Client: My target is a nuclear transport factor 2 family protein from Pseudomonadota. Where is the site for a minibinder?

Target sequence: MILEEERNLTVSRLYEELYNSDIERFVAECYTTGCVVNGGFIRGHEQFIQVERDVLAAAPKRKMRVDRRHVTGKVVVVEAVLLDPEQGDDWNLPFCAVLTCRDGKIAADWTYADFSKWPGLTGL

Starting binder: SAKRREPELILNYGGVFSSRFMRNVFVEEGLSEETIEFLLRQVEKLQTDDEELKKEAKEALRKKLKEVLEEEQ

A model of the two together, with the target as the first chain:
Amino acid sequence: MILEEERNLTVSRLYEELYNSDIERFVAECYTTGCVVNGGFIRGHEQFIQVERDVLAAAPKRKMRVDRRHVTGKVVVVEAVLLDPEQGDDWNLPFCAVLTCRDGKIAADWTYADFSKWPGLTGL
Amino acid sequence: SAKRREPELILNYGGVFSSRFMRNVFVEEGLSEETIEFLLRQVEKLQTDDEELKKEAKEALRKKLKEVLEEEQ
């Protein structure tokens, strides 16, 4: 379905753009209000924004770079890297997110990464 | 209340998220303060480099989470 897949690719590009510029808009504009992350461990906008604020507090210059997108119907898989220009390439943290879309927004997000290395998640 | 989190989700992610965030997760699940304090002690053990302590904490978490999140046995 070309139109559905184009819409889902569009939100996956907004996902990268807004993650890098405005975390509240990232969540509000890319994700449904009832979104679930990693099977519902994180639920809804408030929890998601708080997690991303903690990451930003630990790495204020972090950016996401999406290297590849694979779309099939309502699912977009992004292969990406969290990077930090202040830390150099050795810091780069790869991840893969499986985004299940509904009505042009992300309803479910399974993100695969080494979270033990993620900035700001532990120790606070 | 929404569908309860599966114990396995908390076991997979609880050791890598802050105690503040984990407390909010446990409050959202409707757990008693006594249970929340017990669970947070185990989560803190998961955040150490002591492999034996982490193993014991994971088992304690698994047992307690099944008891309190799977109420209708």

Consultant: It spans the target's loop from N38 to R43, helical residues Q47, Q50, V51, D54, F115 and S116, strand residue W110, and the tail from L121 to L124. All structures and outcomes here are computer predictions, not measurements. The best design so far serves as the template.

Client: The first design changes F to I at position 17, R to M at 20 and E to D at 28. Loop residue F17 rests on target F41, I42, V51 and L121. In helix 2, R20 pairs with target D54 and E28 hydrogen-bonds to target Q47. Is binding tightened or loosened?

Consultant: Greatly loosened, in the prediction, with no reliable pose. Losing a ring, a charge or some reach could each matter.

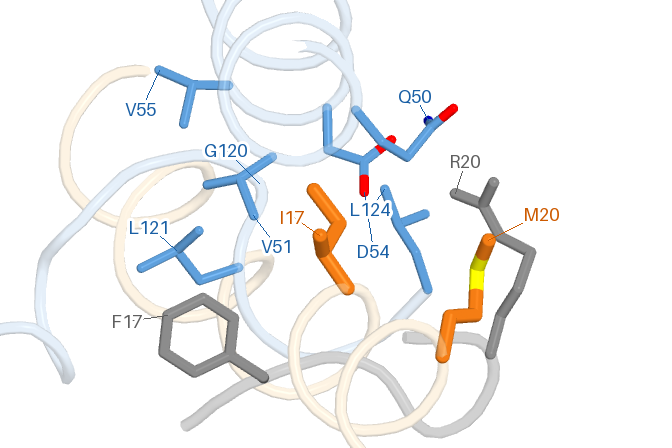
F to I at 17 and R to M at 20, overlaid on the earlier pose near target V51, D54 and L121, with old side chains gray, new ones orange and target residues blue. Dashes in these pictures mark polar contacts in a single prediction; a bond that most other predictions lack is treated as absent in the text.

Client: Summarise the consequence of I to F at position 10, a helix 1 residue that grazes target F41.

Consultant: Sharply reduced predicted binding, and no settled placement. So faint a contact explains little, though the ring may crowd its neighbours.

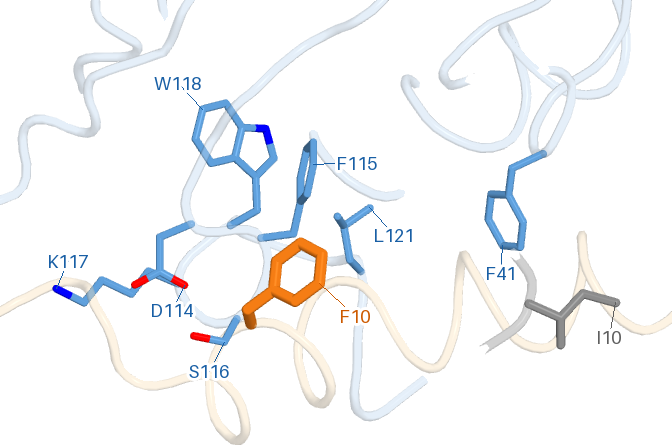
I to F at 10, overlaid on the earlier pose with target F41, F115 and W118.

Client: Is F to M at position 21 an improvement? This helix 2 ring lies against target F41 and V51.

Consultant: No, a large predicted step backward, leaving the pose uncertain. Flexible methionine probably cannot replace a broad, rigid face.

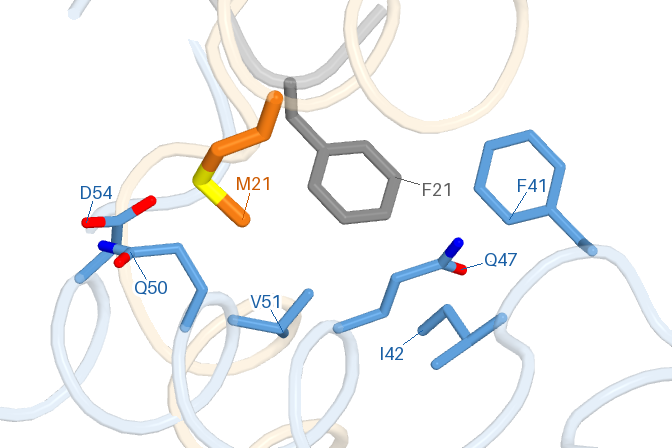
F to M at 21, overlaid on the earlier pose with target F41, I42 and V51.

Client: Loop residue R5 hydrogen-bonds to target Q47 and the backbone of G40 and F41, and leans on F41 and R43. Does R to D at position 5 tighten or loosen binding?

Consultant: It is predicted to loosen it severely, with no dependable complex. Aspartate removes the like charge beside target R43, but presumably lacks arginine's reach and hydrogen-bond donors.

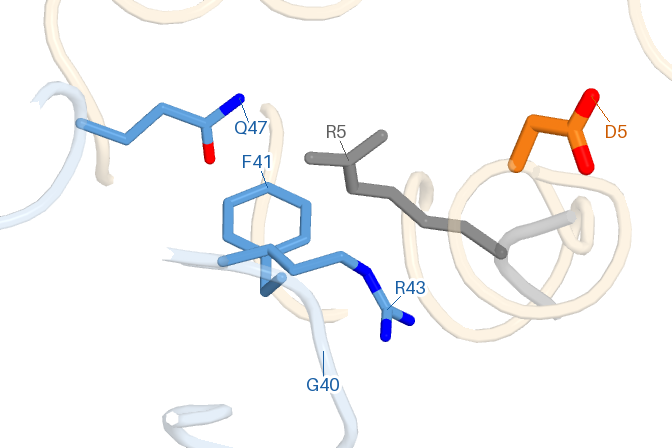
R to D at 5, with target G40, F41, R43 and Q47.

Client: What follows from L to R at position 9, where helix 1 sits against target G39?

Consultant: Much weaker computed binding, without a trustworthy pose. A long, charged side chain probably fits poorly so close to the target's backbone.

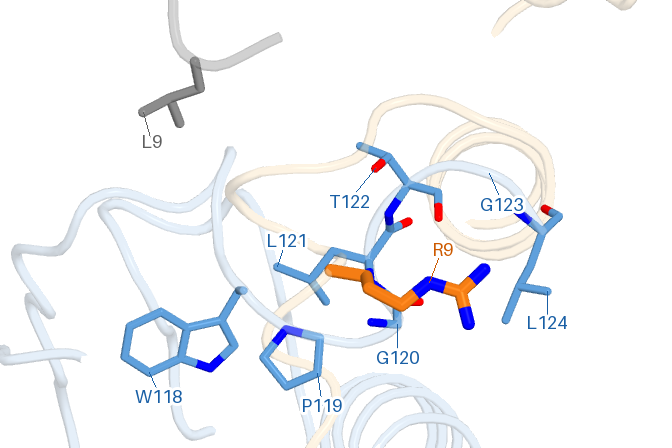
L to R at 9, overlaid on the earlier pose with target W118 through L124.

Client: Does Y to D at position 13 improve on the template? This helix 1 tyrosine hydrogen-bonds to target N38 and contacts N38, F41 and F115.

Consultant: No, it is predicted to be far worse, and docking becomes uncertain. It likely trades aromatic packing for a charge among nonpolar rings.

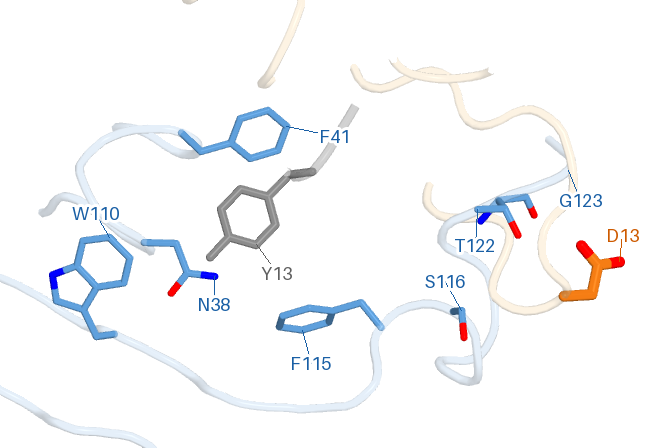
Y to D at 13, overlaid on the earlier pose with target N38, F41 and F115.

Client: Take V to A at position 16, R to F at 20 and E to Q at 29. V16, in helix 1, contacts target F115 and bonds backbone to backbone with T122. R20 pairs with target D54, and E29, in helix 2, brushes target R43. Tighter or looser?

Consultant: Far looser, as modelled, with no clear pose. Lost packing and lost charges are both plausible causes.

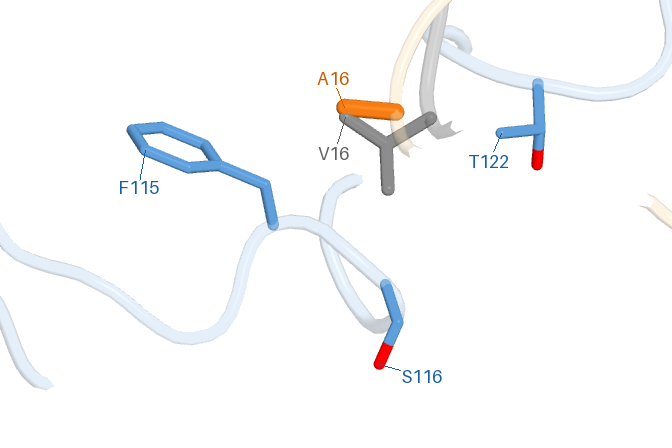
V to A at 16, overlaid on the earlier pose with target F115, S116 and T122.

Client: Summarise Q to K at position 47. The binder's own Q47, in helix 3, has no steady target contact.

Consultant: Enhanced predicted binding, so this becomes the template. The lysine only skims target G123. Binder E29 gains a salt bridge to target R43, and binder S18 swaps its backbone bond to target L121 for packing on G123, while binder R20 loses target D54. The benefit may be indirect.

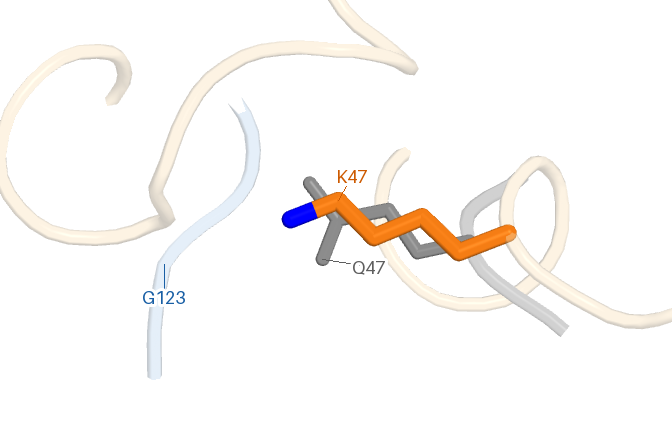
Q to K at binder position 47, with target G123.

Client: Do R to F at position 5, S to T at 18 and E to Q at 28 improve on that? R5 bonds to target F41 and Q47, loop residue S18 touches target G123, and E28 bonds to target Q47.

Consultant: No, a major predicted setback, with no credible placement. Phenylalanine cannot make arginine's hydrogen bonds, though the other mutations may share the blame.

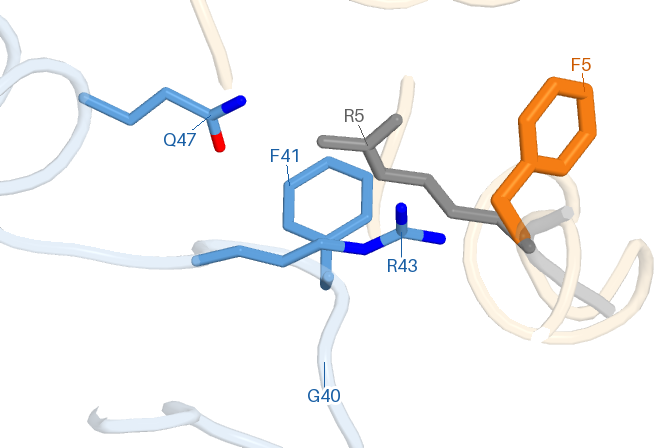
R to F at 5, overlaid on the earlier pose with target G40, F41, R43 and Q47.

Client: With V to F21's place, that is, F to V at position 21, on target F41 and V51, is binding tightened or loosened?

Consultant: Loosened, by the look of the prediction. Valine keeps target F41 but seems too short for V51, and binder F17 loses target I42. Gains elsewhere, including the restored salt bridge to target D54, do not compensate.

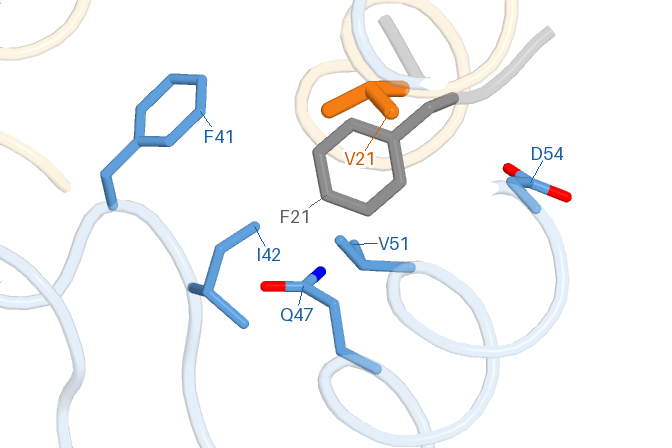
F to V at 21, with target F41, I42 and V51.

Client: What is the effect of R to F at position 4, a loop residue just reaching target R43?

Consultant: Reduced predicted binding. Phenylalanine touches it just as lightly, and binder S18 loses target G123. These contacts offer no clear explanation.

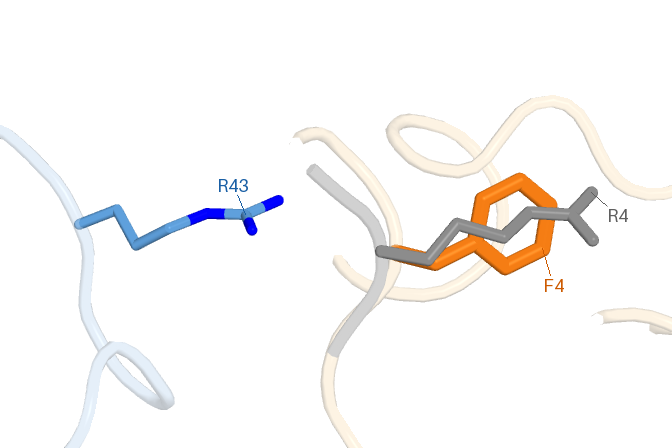
R to F at 4, with target R43.

Client: Helix 1 now takes L to I at position 9, N to R at 12 and V to Y at 16. L9 contacts target G39 and F41, N12 nothing consistently, and V16 target F115 and L121. An improvement?

Consultant: Yes, a large predicted improvement, and all three carry forward. I9 keeps target F41, R12 grazes target W110, and Y16 covers target F115 and S116 with a backbone bond to T122. Binder S18 regains its bond to target L121. The larger ring may cover this surface better, but no mutation can be credited alone.

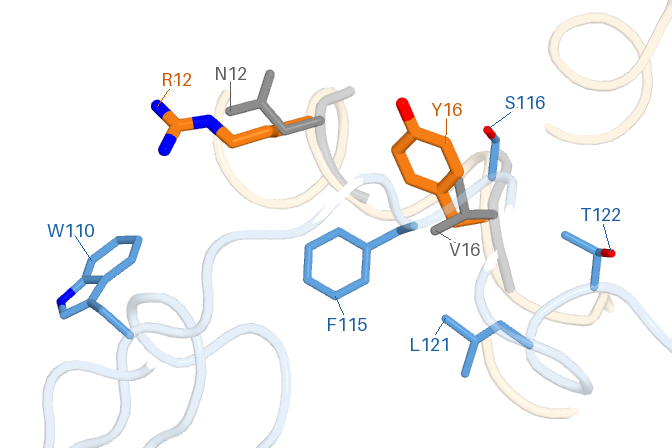
V to Y at 16 and N to R at 12, with target W110, F115, S116 and T122.

Client: F21 now contacts target F41, I42 and V51. Does F to L at position 21 tighten or loosen binding?

Consultant: The model has it loosened. Leucine misses target I42, and binder F17 loses target V51, although binder Y13 gains target W110. Being hydrophobic seems insufficient without the ring's size and shape.

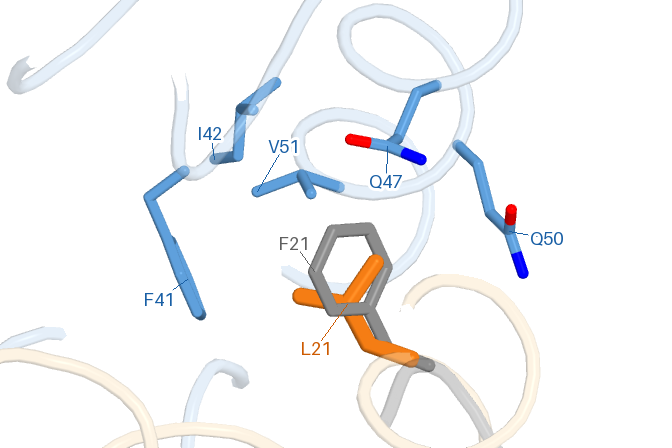
F to L at 21, with target F41, I42 and V51.

Client: Summarise K to I at position 3, whose loop backbone hydrogen-bonds to target R43.

Consultant: Greatly reduced predicted binding, with the pose unresolved. A backbone bond does not explain that, though branched isoleucine might alter the loop's shape.

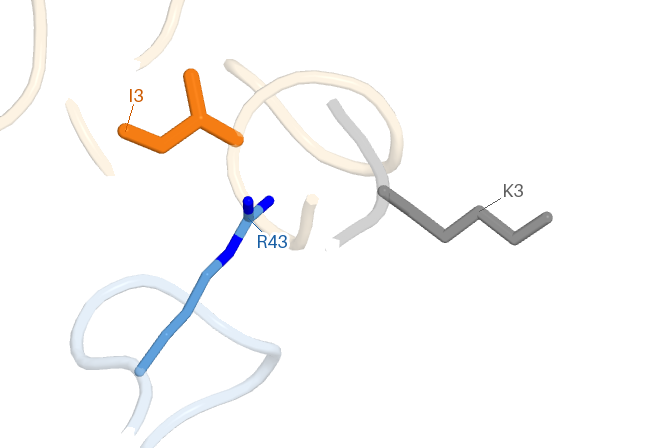
K to I at 3, overlaid on the earlier pose with target R43.

Client: Does M to V at position 22, in helix 2 against target F41, beat the template?

Consultant: Yes, a predicted improvement, and it is kept. Valine has only faint contact with target F41, but binder R5 gains target G40, and binder I9 gains target G39 and W110. The smaller side chain may let its neighbours settle closer.

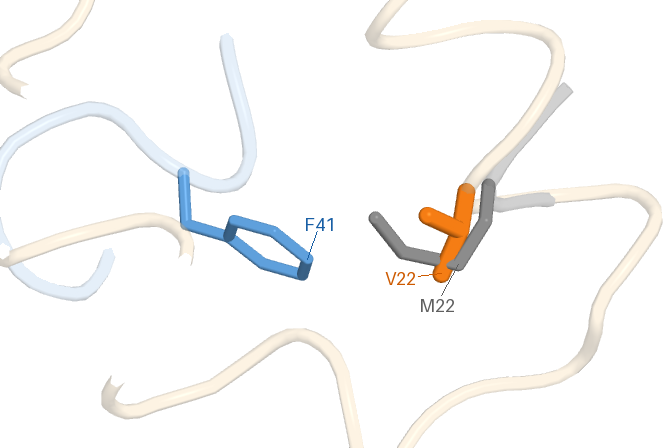
M to V at 22, with target F41.

Client: Y13 now lies against target N38, F41, W110 and F115. Is Y to L at position 13 tighter or looser?

Consultant: Much looser, computationally. Leucine keeps all but target W110, while binder I9 loses target G39 and the salt bridge to target R43 breaks. Together with the aspartate result, this suggests a need for a large ring.

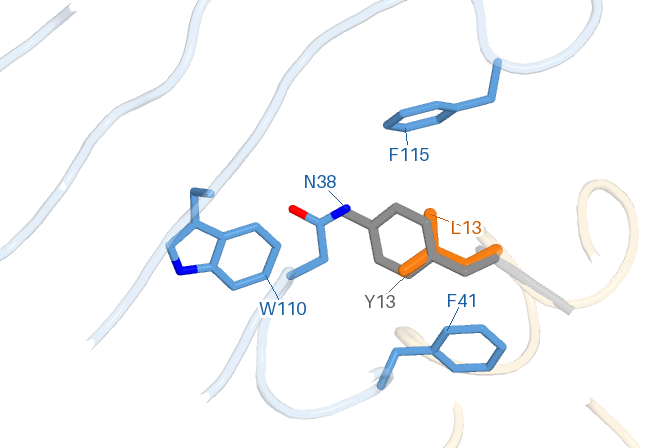
Y to L at 13, with target N38, F41, W110 and F115.

Client: What comes of K to M at position 47, where the binder's lysine skims target T122?

Consultant: A steep fall in predicted binding, and no convincing pose. The contacts leave this unexplained, although lysine's charge may help, since it also outperforms glutamine.

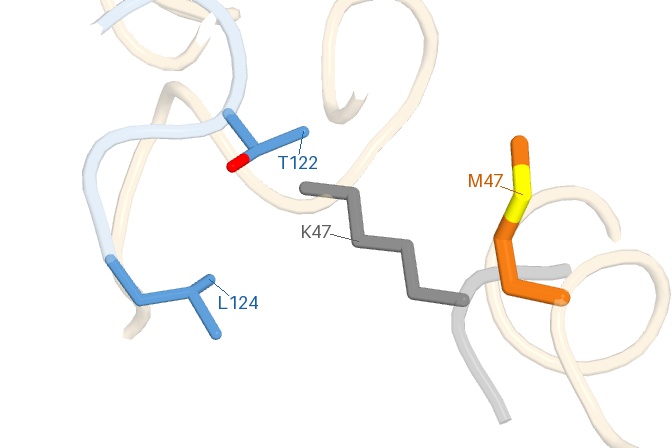
K to M at binder position 47, overlaid on the earlier pose with target T122 and L124.

Client: Are R to P at position 5, Y to Q at 16 and F to I at 21 an improvement? R5 bonds to target G40, F41 and Q47; Y16 covers target F115 and S116; F21 contacts target F41, I42, Q47 and V51.

Consultant: No, a large predicted step backward. P5 touches target G39 through F41 without hydrogen bonds, Q16 keeps only target F115, and I21 only target F41 and V51. Binder K3 also loses its bond to target R43. Any of these losses could contribute.

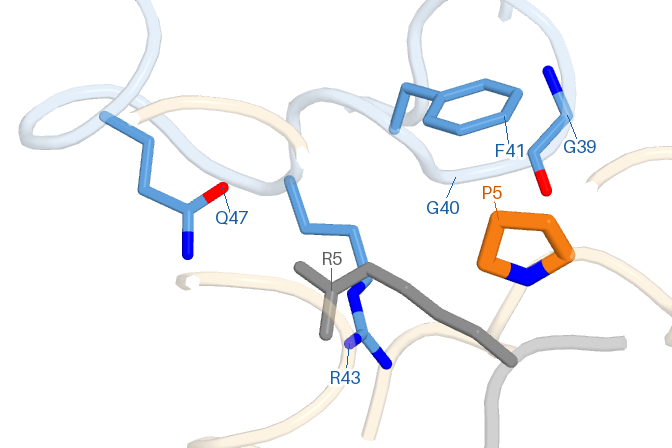
R to P at 5, with target G39, G40, F41, R43 and Q47.

Client: E29 forms a salt bridge with target R43. Does E to K at position 29 tighten or loosen binding?

Consultant: Predicted binding loosens drastically, and no pose stands out. The reversal probably turns attraction into repulsion.

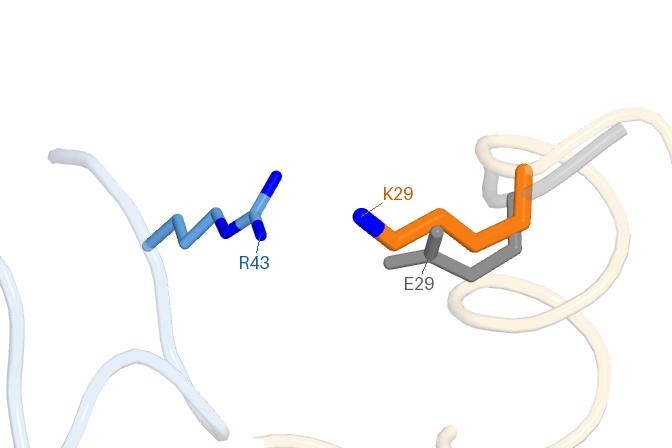
E to K at 29, overlaid on the earlier pose with target R43.

Client: Which design is best overall?

Consultant: The one with L to I at 9, N to R at 12, V to Y at 16, M to V at 22 and Q to K at 47. Its modelled interface is confident, and its predicted binding far exceeds the start's.

Final binder: SAKRREPEIILRYGGYFSSRFVRNVFVEEGLSEETIEFLLRQVEKLKTDDEELKKEAKEALRKKLKEVLEEEQ

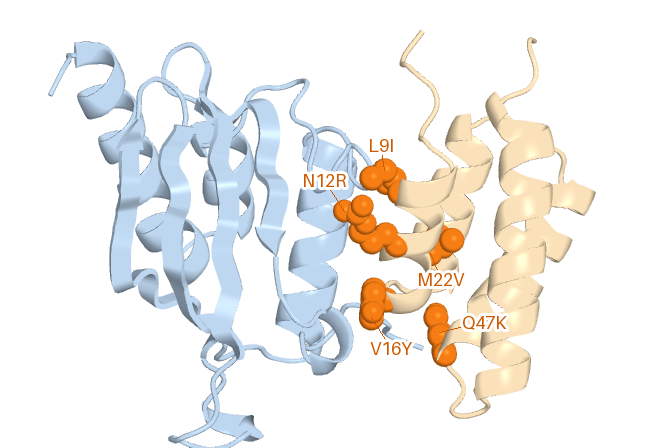
The final complex, target pale blue and binder pale orange, with side chains that differ from the start as orange spheres.

Client: What does this target want from a binder?

Consultant: The predictions favor aromatic rings around target F41: tyrosine at binder position 13, reaching target W110 and F115, and phenylalanine at 21, reaching target I42 and V51. Binder I9, Y16 and F17 extend that packing, though their individual contributions are untested, and backbone bonds at 16 and 18 hold the target's tail.

Around that core, they favor arginine at binder position 5 for hydrogen bonds and glutamate at 29 opposite target R43. Binder R20 and E28 meet target D54 and Q47, but are never changed alone. Valine at 22 and lysine at 47 seem to help indirectly.

They disfavor losing the rings at binder positions 13 and 21, adding charge at 9 or 13, reversing it at 5 or 29, enlarging 10 to phenylalanine, and putting hydrophobic residues in place of the basic ones at 3, 4 and 47.